The target was a DUF222 domain-containing protein from Mycobacteriaceae.

Target sequence: MHPIDRLEMLFGDLAELTAQRNAIDARIVEIAAEIDRDNLRGFTGARSMSALIAWKTGTTKRNADTVVAIAERLEEFPRCIEALREGRLSLDQVGVIAEGAADGSDAHYAQLAAGATVNHCVPRSNSHRDRNRNTNPRRLSGP

Starting sequence of the minibinder: MTFKERVVQRLRELGEDDLARVAESMPSGELETMVEVAYIGTGDQDLAAILTAEAYDPVERAR

Co-folded model of the target and the binder:
């Protein structure tokens, strides 16, 4: 069917584009880690690493928080970062790992990433999970 | 059924036998994180439902 064939072609394009985006996000995470490690943020006037990353990448605070969370634990998850770099895991997947995974669990998530690449890991990037937003406390005394 | 049992069953129904074996061997404290990663990668709405149900009964996750 022509419409189904077009859909399959578009899904192939999305998979390629999201793999490329994942590789770019890996480099952004690495840059964030370098800036934080070497205390370079102070030269920018940004009040936090998340503020700096959101500003310089033009992304939401949520996306920047994800990048920073991964950067803070970069060396704990070398196989997950490699999966992100190669496009097998998405930024959001690695962000969930960085926020929730125990120390030393990189091998468990590396097995997940390897299976996802072979069986179902062609990225179909689903949107960010935003389940609970009744109150969103940002108590900053001033921007 | 426990949270782990539901996760393992759903992964097997999806044909993810390797992931199901990983889920079975994981400490229960790690399972929510693994399921969330798998949900993002598969888009499976039954995994989303399992995660939502576990959020309302966190005692079940502690086993």
């Amino acid at each position: 069917m022509h419409p189904i064939d077009r859909l399959e072609m578009l899904f192939g394009d999305l998979a390629e584009l999201t793999a490329q985006r994942n590789a770019i996000d890996a480099r952004i995470v690495e840059i964030a880690a370098e800036i934080d490690r070497d205390n370079l943020r102070g030269f920018t006037g940004a009040r936090s690493m998340s503020a700096l990353i959101a500003w310089k990448t033009g992304t939401t605070k949520r996306n920047a928080d994800t990048v920073v969370a991964i950067a803070e634990r970069l060396e704990e998850f070398p196989r997950c970062i490699e999966a992100l770099r190669e496009g097998r895991l998405s930024l959001d997947q690695v962000g969930v790992i960085a926020e929730g995974a125990a120390d030393g669990s990189d091998a468990h998530y590396a097995q997940l990433a390897a299976g996802a690449t072979v069986n179902h890991c062609v990225p179909r990037s689903n949107s960010h999970r935003d389940r609970n937003r009744n109150t969103n406390p940002r108590r900053l005394s001033g921007p | 059924m426990t949270f782990k049992e539901r996760v393992v069953q759903r992964l097997r129904e999806l044909g993810e036998d390797d992931l199901a074996r990983v889920a079975e061997s994981m400490p229960s404290g790690e399972l929510e994180t693994m399921v969330e990663v798998a949900y993002i990668g598969t888009g499976d709405q039954d995994l989303a439902a399992i995660l939502t149900a576990e959020a309302y009964d966190p005692v079940e996750r502690a086993r």

Every effect on binding described here should be read as a prediction drawn from computed structures, with nothing measured.

## Trial 1: E30->W

The first substitution replaced E30, in the binder's third helix, with tryptophan. The starting sequence, which served as the working design, could not be placed reliably on the target, so no contacts could be assigned to the glutamate. E30->W was predicted to be an affinity-reducing change. The variant's placement was equally uncertain, which left no structural explanation for the decline, and the substitution was discarded.

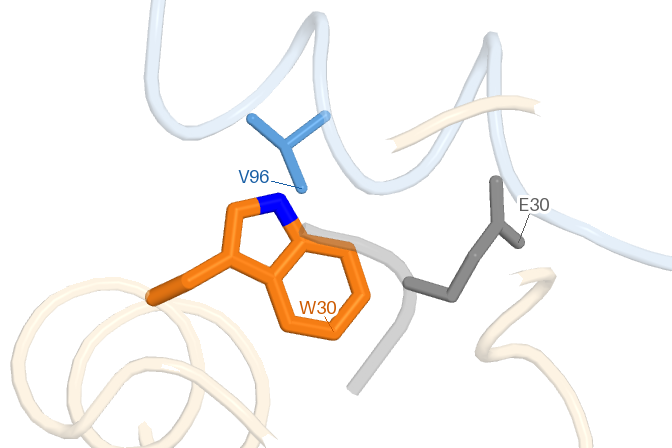
E30->W near target V96, with the old binder laid onto the new pose; in the close-ups the old side chain is gray, the new one orange and the target's residues blue. Here and below, any dashes link polar atoms that lie close in one sampled model; some don't hold up in repeat predictions, and the text doesn't count them.

## Trial 2: L19->E

Binder L19, in the second helix and likewise without an identifiable partner, was changed to glutamate. The model suggested that L19->E hindered recognition of the target. Again no dependable complex emerged. Putting a charge in place of a leucine can disturb either a helical core or an interface, but these possibilities could not be separated, and L19 was kept.

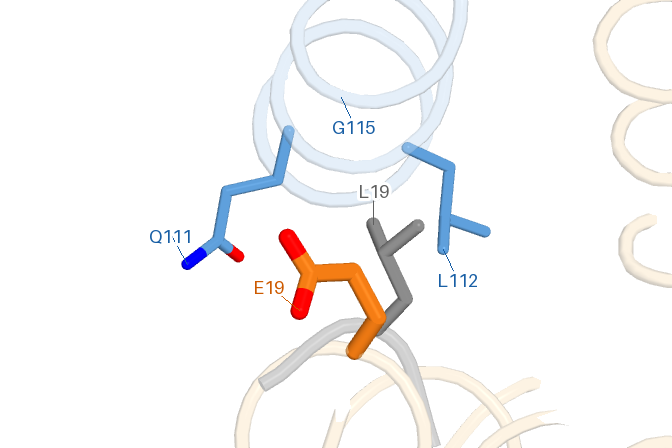
L19->E with target Q111, L112 and G115, the old binder laid onto the new pose.

## Trial 3: V37->F

Phenylalanine was substituted for V37 in the binder's third helix, whose contacts were still undefined. With V37->F, the predicted hold of the binder on the target loosened. The aromatic ring may have been too bulky for the position, although without a settled binding mode this remained conjecture. The starting sequence stayed the working design.

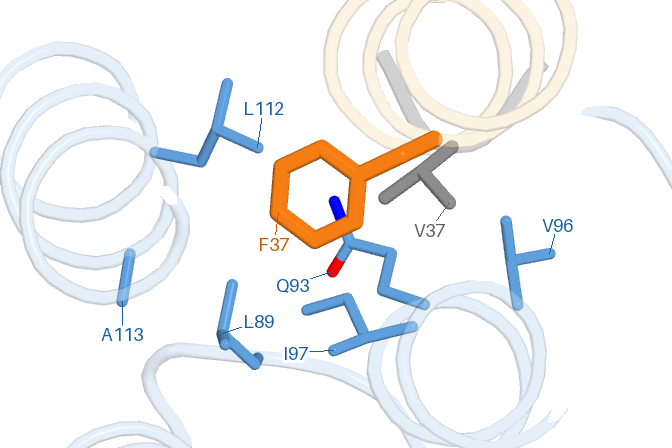
V37->F with target L89, Q93, V96, I97, L112 and A113, the old binder laid onto the new pose.

## Trial 4: E36->K

The neighboring binder residue, E36, also had no established contacts, and its replacement with lysine reversed its charge. According to the model, E36->K probably enhanced recognition of the target. The complex now took on a well-defined arrangement, with K36 lying against target V96. Lysine's chain of methylene groups can cover a nonpolar side chain while its charged tip stays in water, which may have suited this spot. Such a modest contact did not fully explain why the whole interface settled. The variant became the working design.

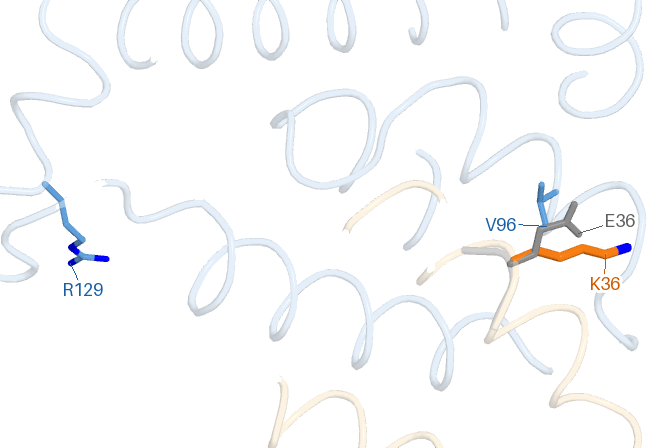
E36->K with target V96 and R129.

## Trial 5: E30->A

In the new working design, binder E30 rested against target loop residues A101 and A102 and hydrogen bonded to the A102 backbone. It also bonded to target Y109 through both its side chain and its backbone. It was shortened to alanine. Under E30->A, the modeled interface became weaker.

A30 retained only the backbone bond to Y109. The binder shifted, losing the hydrogen bond from its D18 to target N119 and the contact of its V22 with target L112. A methyl group can neither reach far nor accept a hydrogen bond, so the carboxylate had probably helped anchor this end of the helix, a role that tryptophan would also have filled poorly. E30 was retained.

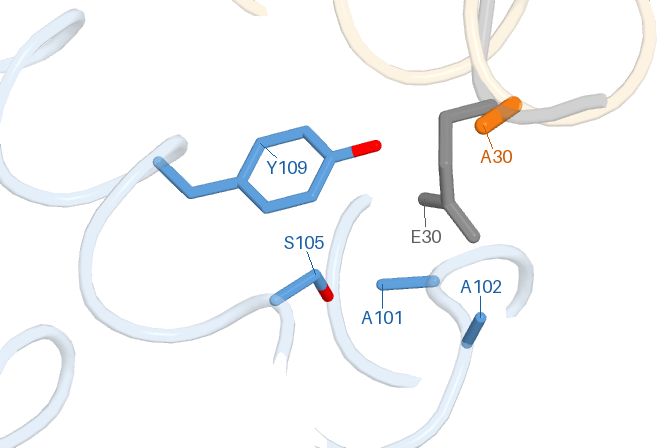
E30->A with target A101, A102, S105 and Y109.

## Trial 6: D18->E

Binder D18, in the second helix, formed a hydrogen bond with target N119. Glutamate preserved its charge while adding a methylene group. Given D18->E, the model expected essentially unaltered binding. E18 made no consistent contact with the target, which suggested that the bond to N119 had contributed little. Exposed hydrogen bonds often add little because water can satisfy the same groups. The working design kept D18.

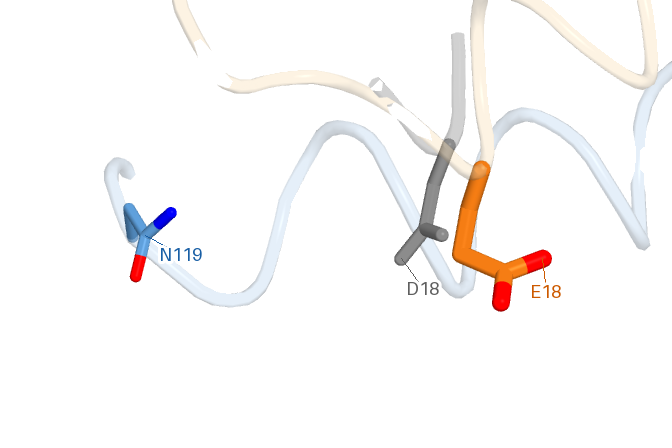
D18->E with target N119.

## Trial 7: T33->V

T33, in the binder's third helix, lay against target V96, G100 and Y109 and hydrogen bonded to the G100 backbone. Valine has nearly the same shape, with a methyl group in place of the hydroxyl. For the complex, T33->V was predicted to be a roughly affinity-neutral change.

V33 lost the hydrogen bond but kept the packing and extended it to target I97. The binder also moved, and its D18 parted from target N119. The added nonpolar contact may have offset the lost polar ones. With no clear gain, the substitution was not adopted.

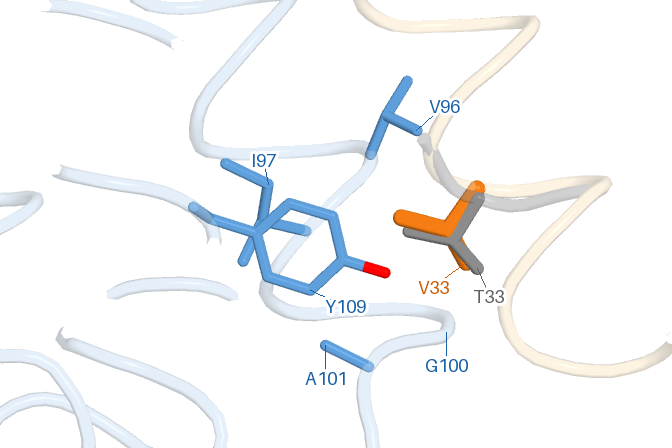
T33->V with target V96, I97, G100, A101 and Y109.

## Trial 8: V37->M

Binder V37 could now be seen nestled among target Q93, V96, I97 and L112, with its backbone hydrogen bonded to Q93. It was replaced by the longer, more flexible methionine. The model indicated that M37 hindered recognition of the target, and the variant could no longer be positioned with confidence. Since methionine and phenylalanine are both hydrophobic, their poor results pointed to shape: this site apparently suited a compact, branched side chain. V37 remained.

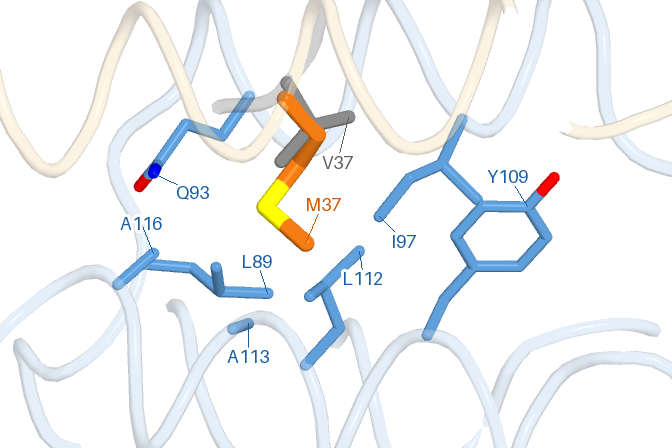
V37->M with target L89, Q93, I97, Y109, L112, A113 and A116.

## Trial 9: T33->I

Binder T33, with its packing against target V96, G100 and Y109 and its bond to the G100 backbone, was next changed to isoleucine. With T33->I, the binder's computed grip on the target loosened.

I33 gave up the hydrogen bond and reached target I97 and A101 in addition to the original partners. Elsewhere, however, binder V37 lost contact with target V96, E30 no longer packed against A102, and the D18 bond to N119 disappeared. Because valine had been tolerated, the extra carbon was the likelier cause than the missing hydroxyl. It may have propped the helix away from the target, so that one residue gained contacts at its neighbors' expense. T33 was kept.

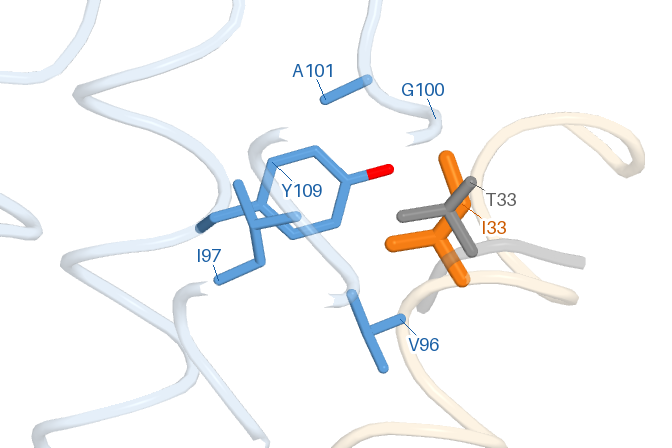
T33->I with target V96, I97, G100, A101 and Y109.

## Trial 10: V37->E

Glutamate was introduced at binder V37, the residue surrounded by target Q93, V96, I97 and L112. In the model, V37->E most likely impaired recognition of the target severely. No reliable binding mode survived. Besides being longer than valine, glutamate would have had to shed water from its carboxylate to enter a largely nonpolar site, which plausibly explained a penalty greater than that for methionine. The working design was unchanged.

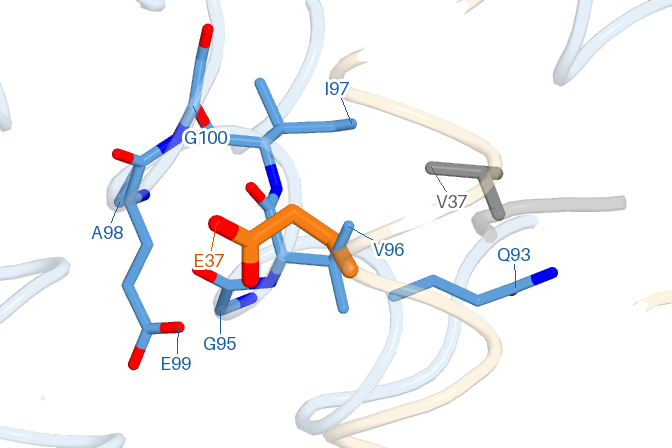
V37->E with target Q93, G95, V96, I97, A98, E99 and G100, the variant laid onto the earlier design's pose.

## Trial 11: E16->D

Binder E16, in the loop before the second helix, only grazed target H120. It was shortened to aspartate. Under E16->D, the predicted interface became neither appreciably stronger nor weaker.

D16 packed against target T117 and hydrogen bonded to its side chain and backbone. Binder T42 also met T117, and the backbone of binder M34 bonded to target Y109. In exchange, Y109 lost its contact with binder M26 and a hydrogen bond with binder E30, while D18 released target N119. The gains and losses appeared to cancel, and the substitution was not carried forward.

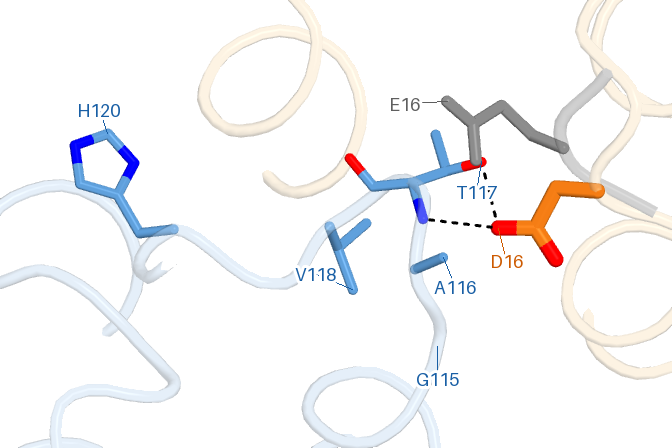
E16->D with target G115, A116, T117, V118 and H120.

## Trial 12: V22->A

V22, in the binder's second helix, leaned on target L112 and was trimmed to alanine. Given V22->A, binding was expected to stay about the same. A22 had no lasting contact with the target, and as the binder shifted, its M34 lost L112 and its D18 lost N119. That these losses cost so little suggested, as D18->E had, that the second helix was peripheral to binding. V22 stayed in the working design.

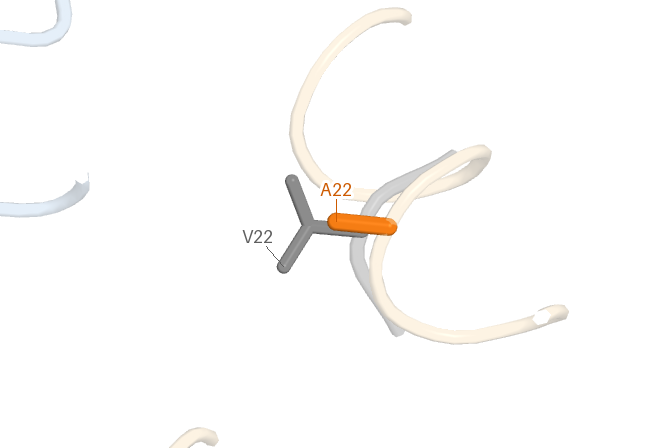
V22->A, with the old binder laid onto the new pose and no target residue near enough to be drawn.

## Trial 13: Q45->R

Q45, in the binder's fourth helix, made no persistent contact with the target. It was replaced by arginine. For the binder in complex with the target, Q45->R was predicted to be a strongly affinity-enhancing change.

R45 did not engage the target either, but the binder settled into a shifted position. In its third helix, M34 gained contacts with target H108 and Y109, and A38 with L112. In its second helix, L19 and V22 withdrew from L112, and D18 from N119. The effect therefore seemed indirect. A positive charge near binder D44 and D46 might have steadied the start of the fourth helix, although the contacts did not establish a mechanism. This variant, carrying K36 and R45, became the working design.

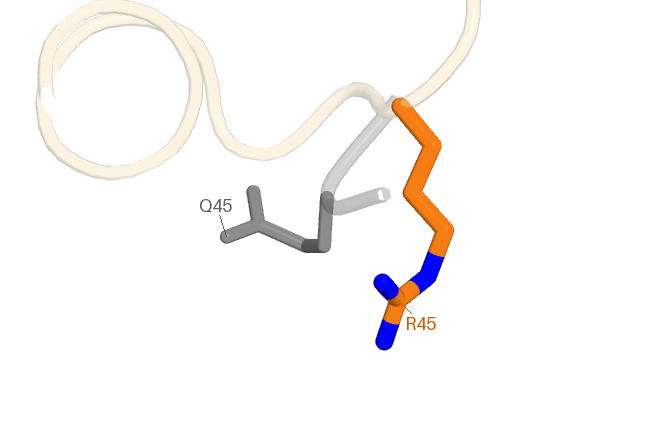
Q45->R, with the old binder laid onto the new pose and no target residue within drawing range.

## Trial 14: V37->W

In the shifted complex, binder V37 touched target Y109 as well as Q93, V96, I97 and L112, and kept its backbone bond to Q93. It was changed to tryptophan. The model suggested that V37->W greatly hindered recognition of the target, and the complex lost its defined arrangement. The rigid indole was probably far too large for a space that had accommodated neither phenylalanine nor methionine. The substitution was rejected.

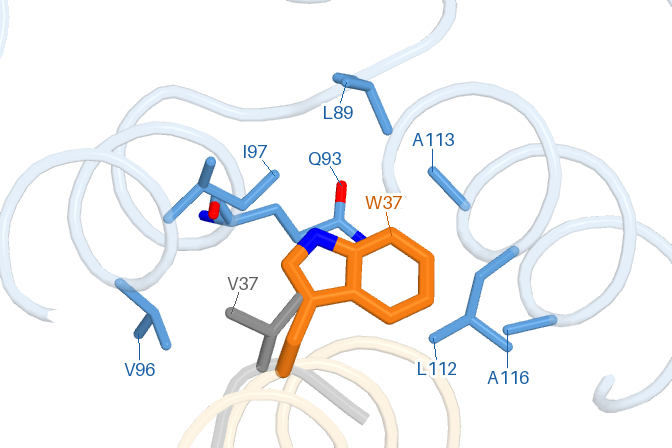
V37->W with target L89, Q93, V96, I97, L112, A113 and A116.

## Trial 15: L47->F

Binder L47, in the fourth helix, had no regular partner on the target at this stage and was exchanged for phenylalanine. With L47->F, the predicted hold on the target loosened markedly. F47 did reach target H120, but the binder was displaced. The new contact did not account for the decline; the ring may have upset the packing of the binder's own helices or their seating on the target. L47 was retained.

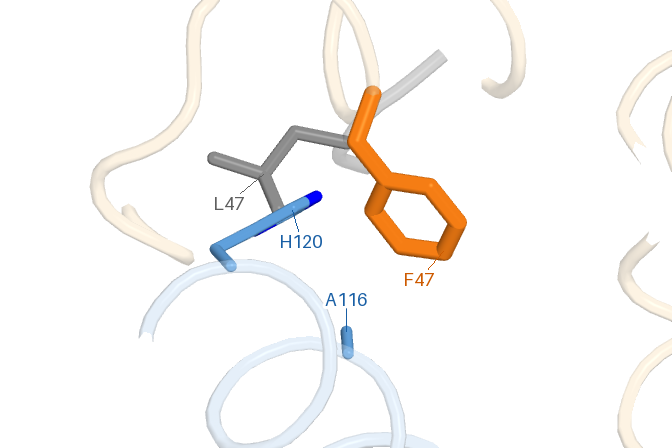
L47->F with target A116 and H120, the old binder laid onto the new pose.

## Trial 16: P58->K

P58, farther along the binder's fourth helix, also lacked a stable target contact. Lysine was put in its place. According to the model, P58->K probably enhanced recognition of the target by a wide margin.

K58 lay against target Q111, and with an accompanying shift of the binder, the adjacent V59 gained contacts with target A107, H108 and Q111. Proline restricts the backbone and lacks the amide hydrogen used in helical bonding, so its removal may have let this segment lie along the target helix. The trial could not separate that effect from the contribution of the lysine side chain. K58 joined K36 and R45 in the working design.

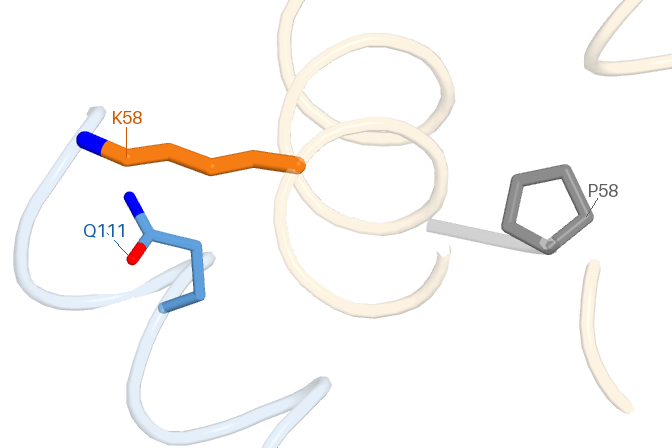
P58->K with target Q111, the old binder laid onto the new pose.

## Trial 17: V37->E

Glutamate was tried again at binder position 37, now in a design with a more engaged fourth helix. V37 still contacted target Q93, V96, I97, Y109 and L112 and bonded to Q93 through its backbone. Under V37->E, the computed interface became much weaker. As before, the variant had no trustworthy placement. The contacts gained elsewhere apparently could not compensate for a charge in this nonpolar site, and valine was kept.

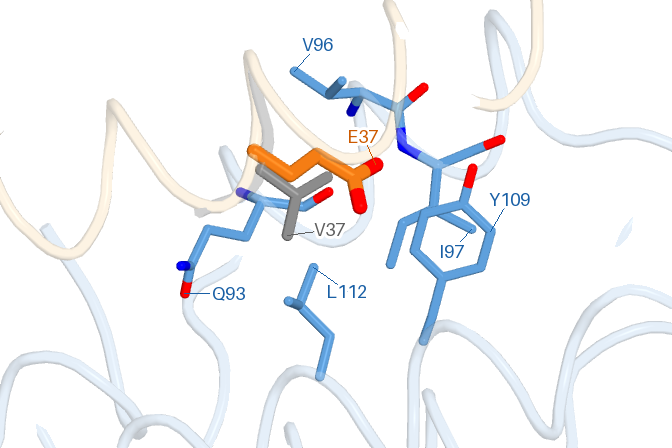
V37->E with target Q93, V96, I97, Y109 and L112, the variant laid onto the earlier design's pose.

## Trial 18: L51->H

Binder L51, in the fourth helix, rested on target A116 and was replaced by the more polar histidine. Given L51->H, the model anticipated little change in binding. The binder shifted, and H51 only brushed target L112 and G115. The contact with A116 thus seemed dispensable, perhaps because the position was open enough to accept a polar ring. The working design retained L51.

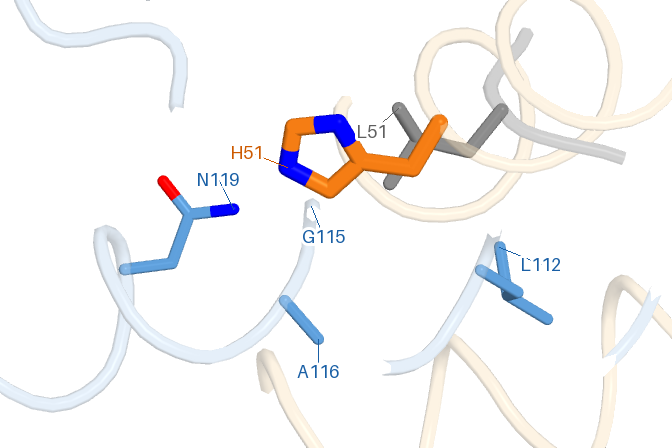
L51->H with target L112, G115, A116 and N119.

## Trial 19: Y56->Q

Y56, in the binder's fourth helix, packed against target H108 and was changed to glutamine. Y56->Q was predicted to be a strongly affinity-reducing change. Q56 made no sustained contact with the target, and the binder adopted a different pose. The tyrosine ring had probably offered H108 a broad, rigid surface that a flexible amide could not reproduce, and it may also have supported the binder's own fold. Y56 was kept.

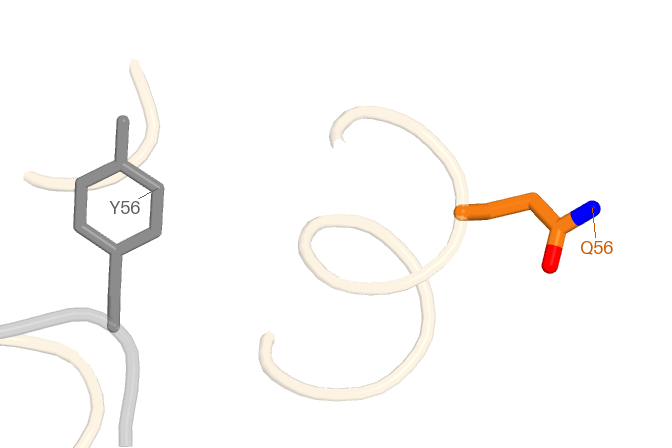
Y56->Q, with the old binder laid onto the new pose and no target residue close enough to appear.

## The resulting design and the target's preferences

The best design overall combined E36->K, Q45->R and P58->K. It was predicted to bind far better than the starting sequence, through a confidently modeled interface.

Final sequence: MTFKERVVQRLRELGEDDLARVAESMPSGELETMVKVAYIGTGDRDLAAILTAEAYDKVERAR

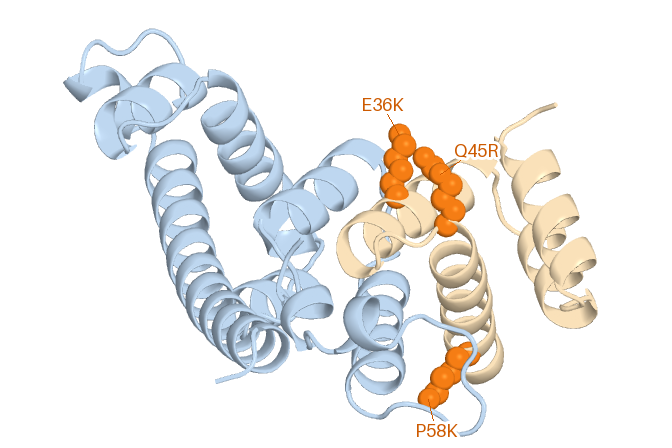
The whole final complex, with the target in pale blue, the binder in pale orange and the side chains that differ from the start as orange spheres.

The predictions favored an interface carried by the binder's third and fourth helices. At its center, V37 sat among target Q93, V96, I97, Y109 and L112, where a compact, branched, nonpolar side chain was preferred over every alternative tried. Position 33, against target V96, G100 and Y109, suited a residue the size of threonine or valine. Lysine was favored over glutamate at position 36, beside target V96, and glutamate over alanine or tryptophan at position 30, which bonded to target H108 in the final complex. Binder M34 and A38 on target L112, and I40 on Q93, added packing but were not varied.

In the fourth helix, the predictions favored the aromatic Y56 against target H108, lysine rather than proline at position 58 beside target Q111, and leucine at position 47, which ultimately touched target H120. Arginine was preferred at position 45 despite making no direct contact. Binder A55, V59 and E60 completed the interface around target A107, H108, Q111 and L112, while positions 16, 18, 22 and 51 tolerated the substitutions tried. The models argued against added bulk at positions 33, 37 and 47, loss of the ring at 56, and glutamate at 19 or, above all, in the nonpolar site occupied by V37.